A tryptophan exposed on a β-strand, with a cluster of serines beside it and aromatic loop residues nearby, marked the site on dynein axonemal light chain 1 from Hexamitidae against which a 65-residue minibinder was modelled.

The target sequence was: MSKATSCKDAIKAWAAKTGQKPEEAEVIKLFYQFPPIERMDASLSTLKGCVHLSLSSNNIDRIAGLNSLPNLKILSLGRNLIKRIEGLDGVKDTLEQLWISYNMIEKLAPLISLKRLRCLFIGNNLIASFGEVERLAELPDLQELVLIGNPLHQQHASTGNWRREVVRRLPGLKKLDGLPVTDDDRE

The starting binder sequence was: MLTKKEYKEKIKKYLEENDFNALVIIIGKFYVQFGDIEFDPDEPQILNDKQLKKYFEKVYDQIKE

A model of the two together, with the target as the first chain:
Amino acid sequence: MSKATSCKDAIKAWAAKTGQKPEEAEVIKLFYQFPPIERMDASLSTLKGCVHLSLSSNNIDRIAGLNSLPNLKILSLGRNLIKRIEGLDGVKDTLEQLWISYNMIEKLAPLISLKRLRCLFIGNNLIASFGEVERLAELPDLQELVLIGNPLHQQHASTGNWRREVVRRLPGLKKLDGLPVTDDDRE
Amino acid sequence: MLTKKEYKEKIKKYLEENDFNALVIIIGKFYVQFGDIEFDPDEPQILNDKQLKKYFEKVYDQIKE
Repeated sequence: MSKATSCKDAIKAWAAKTGQKPEEAEVIKLFYQFPPIERMDASLSTLKGCVHLSLSSNNIDRIAGLNSLPNLKILSLGRNLIKRIEGLDGVKDTLEQLWISYNMIEKLAPLISLKRLRCLFIGNNLIASFGEVERLAELPDLQELVLIGNPLHQQHASTGNWRREVVRRLPGLKKLDGLPVTDDDRE
Repeated sequence: MLTKKEYKEKIKKYLEENDFNALVIIIGKFYVQFGDIEFDPDEPQILNDKQLKKYFEKVYDQIKE
């Protein structure tokens, strides 16, 4: 039976396919591995030039291996099995965008340390209260947020108040669920 | 295993239904099996529904039977 693809082997296969040197490449996409990646590990920290790393559409359940990625600005972990945001301290000074839709995340408090975070795409997770959304107000640069497909959105989508309730708690937000924040959203 | 024709028929149906989650899944399976399209599973995370429909229509148009 197949065993999970390691991060090391995924990087090796990527390099062979693209002809690029992993340690110098700025964009590295390791999505849809077969068999799926299950564990992030320290081999990811060899990607010193990486600005944009994608591990989406795998079977990852724990964020790890990101100890030293000095240039990382965009991290995609969409469509995995992640329940908790963790393991991001090594990139907290550079990370500007976290794309983590289609996971099982309930709590947003761990994001507060990501002071450079500008874009958070976290649709189709398990966020169920505005109390979690309010924590994002502590992120000084947050401008773009995707929350559709969470239980919280589902509870409020038909009331006509969804955007106003989010924007009231996050007045600095410029874009919500793919659409610009408007004057109507601020009332 | 589905043929390219069968995939294309399923993708067309999901496009008509605006079932974007099913589209990511079925196109992902096509991509793994055939590999001859441009598909980035990260795009569905950052696009709104109107943009998503256009994106998936472009993917659909790449599939040659």

All structures were computed, and every statement about binding came from a prediction of the interface rather than a measurement.

In the starting model, N21 and V24 of the binder's second helix met target R79, and the following loop lay across the site. Binder F39 and P41 rested on target Y32, and binder D40 formed a salt bridge with target K29. Binder D42 hydrogen-bonded to target S54, S56 and S76, and joined binder Q45 and I46 against the tryptophan, W99. Each mutant below was compared with the parent sequence, meaning the best design up to that point, and all mutations were in the binder.

Q45→F + I46→G ranked higher than the starting design and became the parent sequence. The glutamine had hydrogen-bonded to target S76 and the backbone of I100 and S101; the phenylalanine instead lay against target S56, G78, R79, W99, S101 and F121. Glycine gave up the isoleucine's packing on target W99 and F121. Burial of a broad ring plausibly outweighed these losses, although the two mutations were not separated.

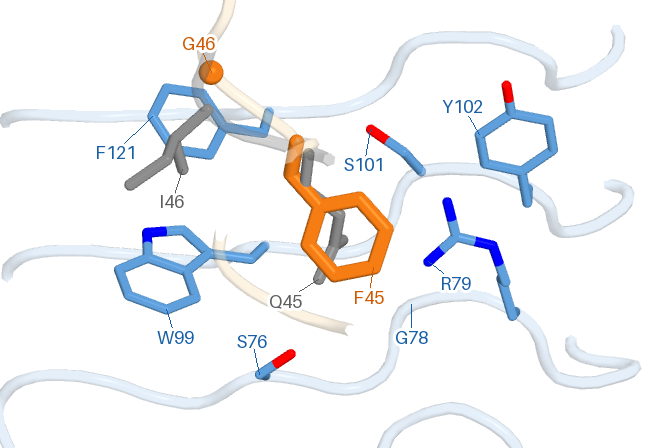
Q45→F + I46→G near target R79, W99 and F121, with old side chains in gray, new ones in orange and target residues in blue. Only one of the repeated predictions is pictured each time, with dashes for its possible hydrogen bonds; the text follows the consensus of the predictions, so the two can differ.

Y31→V + D42→V was predicted to weaken binding greatly, and the mutant could not be placed reliably on the target. Binder Y31 had only grazed the surface, whereas D42 had been bonded to the serine cluster. A valine side chain cannot accept hydrogen bonds, which made the loss of the aspartate the likelier cause.

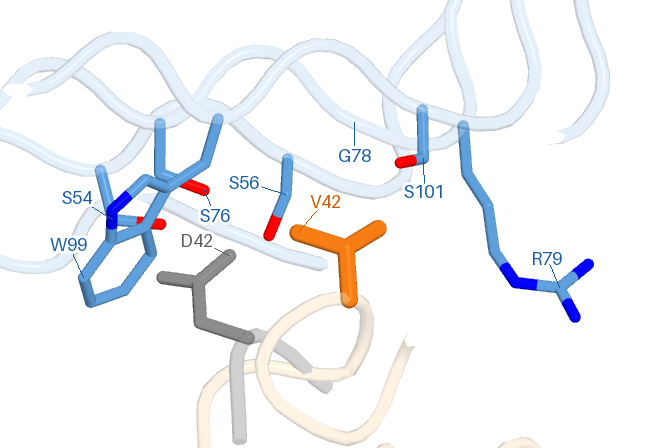
D42→V beside target S54, S56, S76 and W99.

For D40→N + D42→Q, predicted affinity was far lower, with no dependable binding geometry. Both amides could still form hydrogen bonds, but asparagine lacked the charge that had paired with target K29, and glutamine was neutral and longer than the aspartate that had fitted among the serines. Polarity alone therefore seemed insufficient at one or both positions.

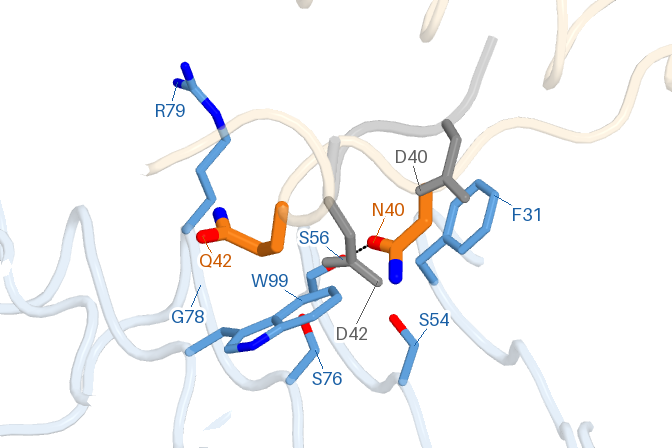
D40→N + D42→Q with target F31, S54, S56 and S76.

V24→E + N48→M ranked lower. The glutamate added a salt bridge to target R79 and hydrogen bonds to target Y32, while the methionine stayed against target G178 and L179 but lost the hydrogen bond to the G178 backbone. The contacts did not readily explain the decline; the cost of stripping water from the new carboxylate may have offset its interactions.

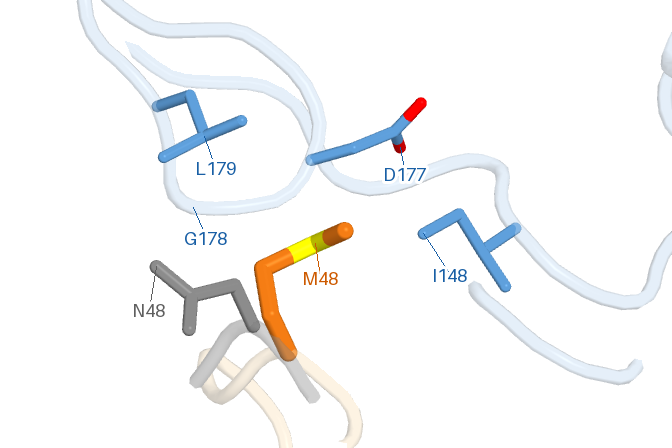
N48→M next to target D177, G178 and L179.

F20→Y + N48→S was predicted to strengthen binding, and both mutations were carried forward. Neither aromatic residue at binder position 20 made a lasting contact with the target. Serine kept the packing on target G178 and L179 but, like methionine, lacked the backbone hydrogen bond. That bond was evidently dispensable here, yet no new contact accounted for the gain.

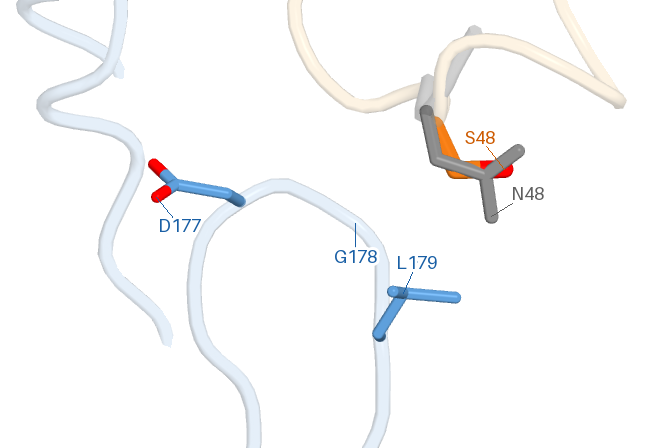
N48→S alongside target D177, G178 and L179.

D40→T + S48→N was expected to hurt severely, and no trustworthy complex emerged. Asparagine at binder position 48 had already been accommodated in earlier designs, so suspicion fell on the threonine. Neutral and β-branched, it could not maintain the salt bridge to target K29 and might also have altered the shape of the binder loop.

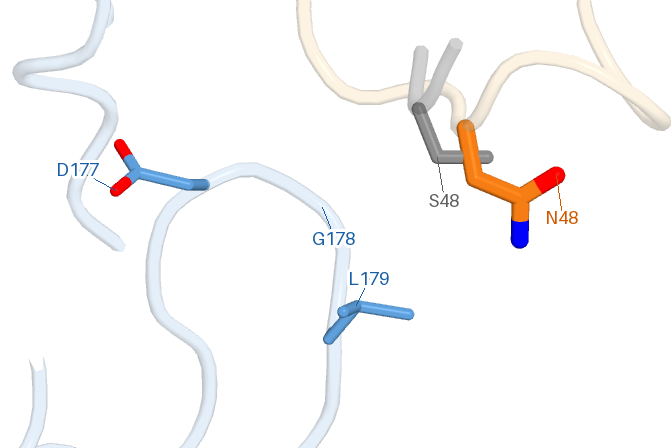
S48→N facing target D177, G178 and L179.

D42→R + F45→Q ranked far lower, leaving the binder's position uncertain. Arginine put a long, positive side chain where a compact carboxylate had met the target serines, and glutamine removed the ring that had lain against target W99 and F121. Because the starting design had docked with Q45, the charge reversal was probably the more disruptive change.

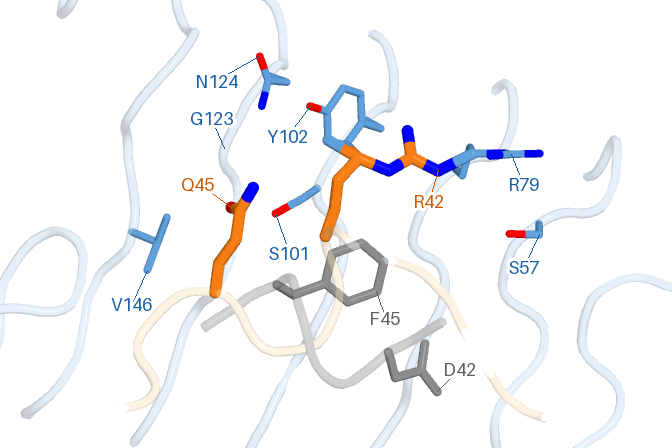
D42→R + F45→Q with target R79, S101 and Y102.

With V32→F + P41→I, predicted affinity was lower. The new phenylalanine reached target Y32 and F34, which valine had only brushed. Isoleucine preserved the proline's packing on target F31 and Y32, but the backbone hydrogen bond to target R79 disappeared, and binder F39 no longer rested on target Y32. Despite gains elsewhere, including a hydrogen bond from binder N21 to target R79, the loop may have fitted less well without the rigid proline.

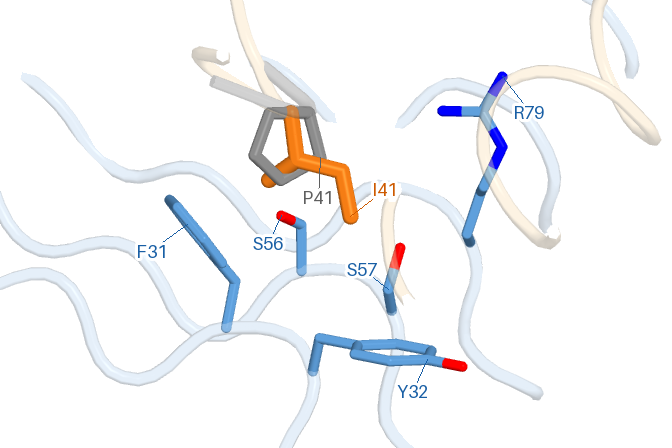
P41→I near target F31, Y32 and R79.

F45→E + G46→A was predicted to weaken binding. Glutamate still touched target W99 and F121 and hydrogen-bonded to S101, but it gave up the ring's contacts with target S56, G78, R79 and Y102. Alanine added packing on target F121. A charged side chain appeared to be a poor substitute for a flat hydrophobic one in this partly aromatic hollow.

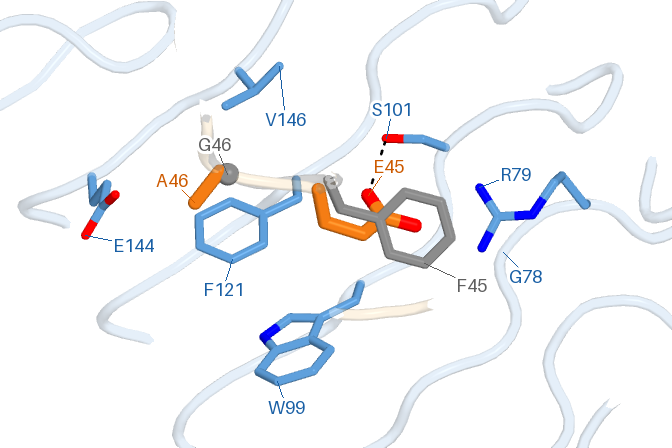
F45→E + G46→A beside target W99, S101 and F121.

The mutant G28→S + P41→F ranked below the parent sequence. Serine came into contact with target Y32, and phenylalanine took the proline's place against target F31 and Y32. As with isoleucine at position 41, the backbone bond to target R79 and the packing of binder F39 on target Y32 were lost, again suggesting that proline helped to shape the loop.

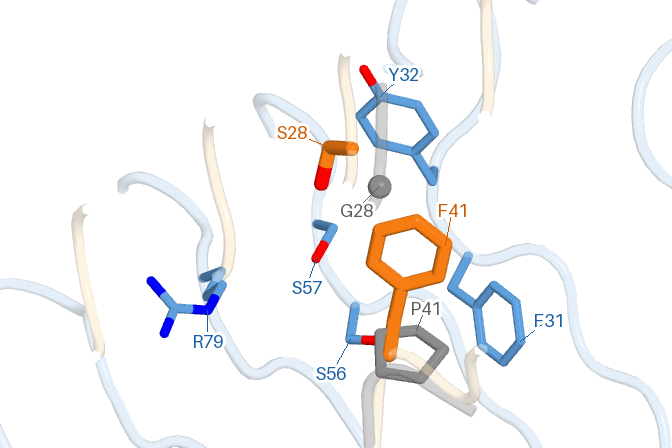
G28→S + P41→F with target F31, Y32 and R79.

G28→V + D49→E was expected to help, and this mutant became the parent sequence. Glycine in the second helix had scarcely reached target Y32, whereas valine packed against it. Position 49, in the third helix, had no persistent target contact before or after. Filling the gap beside the tyrosine with a small hydrophobic group was the visible explanation, though glutamate's greater helix propensity could also have contributed.

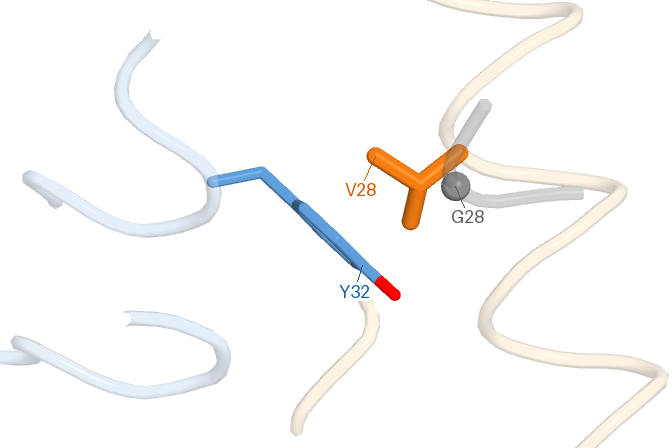
G28→V next to target Y32.

Predicted affinity was higher for V32→E + S48→N, and both mutations were retained. Binder E32 lay against target F34, where valine had made no stable contact, and the restored asparagine again hydrogen-bonded to the backbone of target G178. Elsewhere on the second helix, V28 reached target F34, Y31 met target Y32, and N21 bonded to target R79, while binder P41 lost its backbone bond to that arginine. Closer seating of the helix may have mattered, but neither mutation could be credited alone.

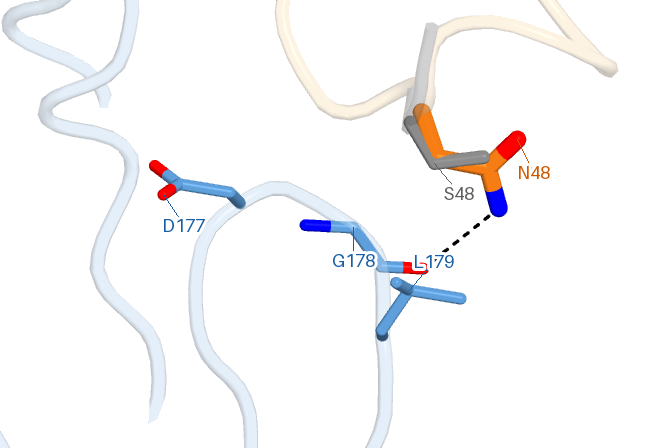
S48→N near target D177, G178 and L179.

F45→I + N48→I was predicted to weaken binding sharply, and the model settled on no credible arrangement. Although hydrophobic, a branched isoleucine was unlikely to reproduce the ring's spread from target S56 and R79 to W99 and F121. The second isoleucine also removed the amide that had bonded to target G178.

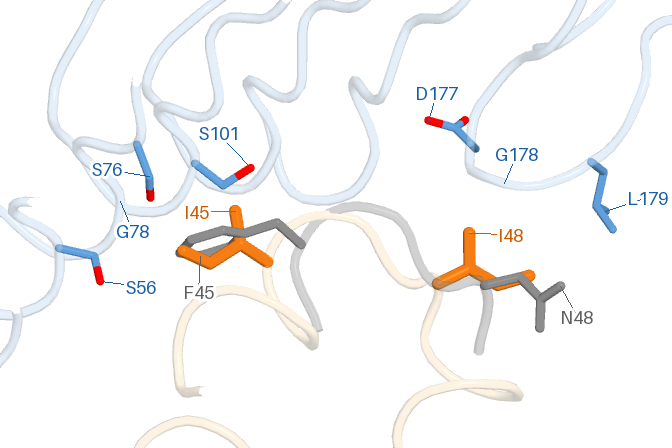
F45→I + N48→I with target S56, G78, S101, G178 and L179.

P41→F + F45→D ranked far lower and yielded no reliable docking. The proline had rested on target F31 and Y32, and its replacement by phenylalanine had earlier accompanied a less drastic decline. The additional damage was plausibly due to placing a short, charged aspartate in the space that the F45 ring had filled.

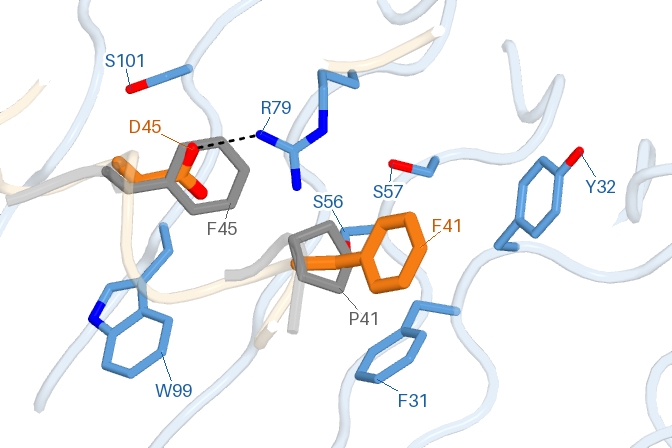
P41→F + F45→D among target F31, Y32, R79 and W99.

F30→Y + Y60→K ranked higher and was adopted as the parent sequence. Neither position, in the binder's second and third helices respectively, engaged the target consistently before or after mutation. The contacts thus offered no explanation, although an indirect effect on the binder's own fold was possible.

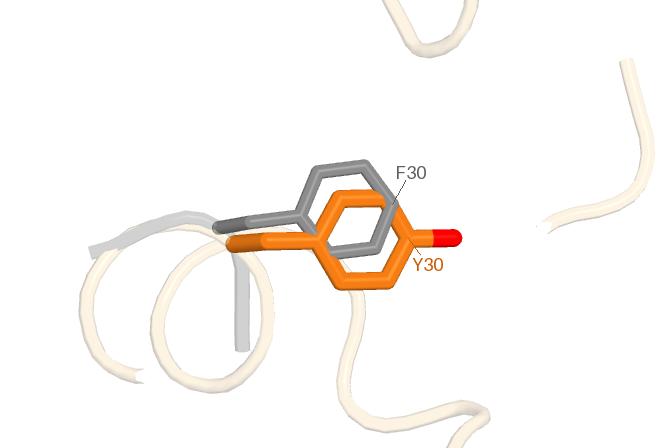
F30→Y, with no target residue close enough to be drawn.

F39→D + F45→Y was expected to hurt greatly, and the binder adopted a different pose. Aspartate exchanged the packing of F39 on target Y32 for a hydrogen bond to that residue and a salt bridge with target R79. Tyrosine sat away from target W99, lying on F121, V146 and G178 and hydrogen-bonding to E144. These new polar contacts apparently did not compensate for the original aromatic packing.

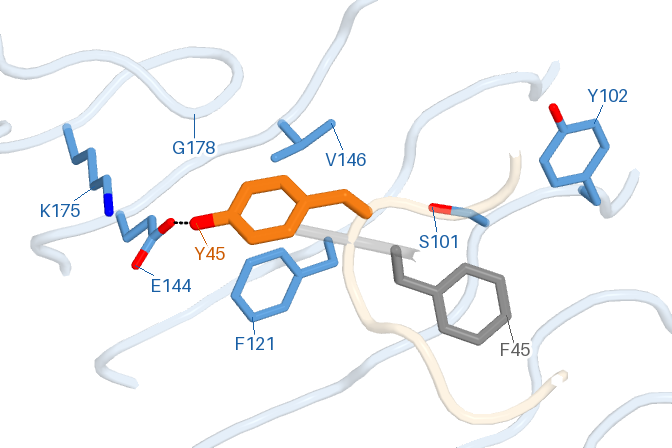
F45→Y near target F121, E144, V146 and G178.

Y31→V + F45→Y had lower predicted affinity. Valine kept contact with target Y32 but not F34, and binder F39 lost its packing on target Y32. Binder Y45 touched target G78, S101, Y102 and F121, but no longer S56, R79 or W99. Since tyrosine left W99 in both mutants that carried it, its hydroxyl may have been hard to accommodate, although the mutation was never tested alone.

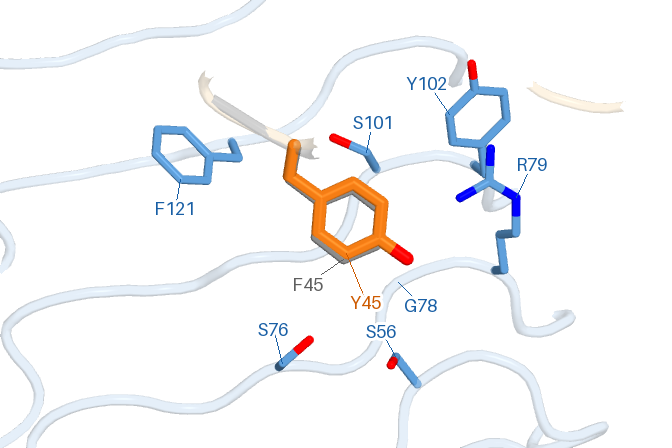
F45→Y beside target G78, S101, Y102 and F121.

N21→G + P41→F ranked far below the parent sequence, with no well-defined complex. Glycine removed the side chain that had hydrogen-bonded to target R79 and leaned on target Y102, and it could also have loosened the second helix. This probably compounded the loss of the proline from beside target F31 and Y32.

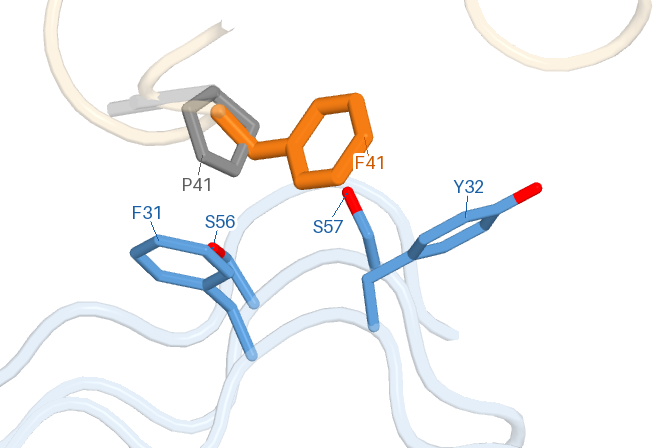
P41→F with target F31, Y32, S56 and S57.

The best design overall was the parent sequence obtained with F30→Y + Y60→K. It carried F20→Y + G28→V + F30→Y + V32→E + Q45→F + I46→G + D49→E + Y60→K, with position 48 back at asparagine. It ranked far higher than the starting design, and its interface was predicted with confidence.

Its sequence was: MLTKKEYKEKIKKYLEENDYNALVIIIVKYYEQFGDIEFDPDEPFGLNEKQLKKYFEKVKDQIKE

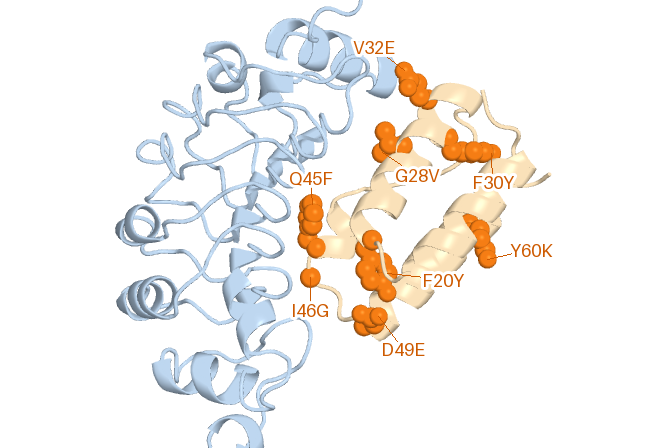
The whole final complex, with the target in pale blue, the binder in pale orange and side chains that differ from the start as orange spheres.

Taken together, and allowing that mutations always came in pairs, the predictions favored a binder loop with aspartate at 42 for the target's serine cluster, aspartate at 40 for target K29, and phenylalanine at 45, followed by glycine, against target W99 and F121. They also favored binder F39 and P41 on the aromatic patch around target Y32. Along the second helix, the preferred arrangement had N21 bonded to target R79, a small hydrophobic residue at 28, and Y31 and E32 covering the patch formed by target Y32 and F34. Binder position 48 accepted a small polar residue, asparagine or serine, beside target G178. The changes to avoid, on this computed evidence, were replacing either loop aspartate, exchanging P41 for a bulky hydrophobic residue, putting a polar, charged or branched side chain or even tyrosine at 45, and adding acidic residues at 24 or 39, where a new salt bridge to target R79 came with lower predicted affinity.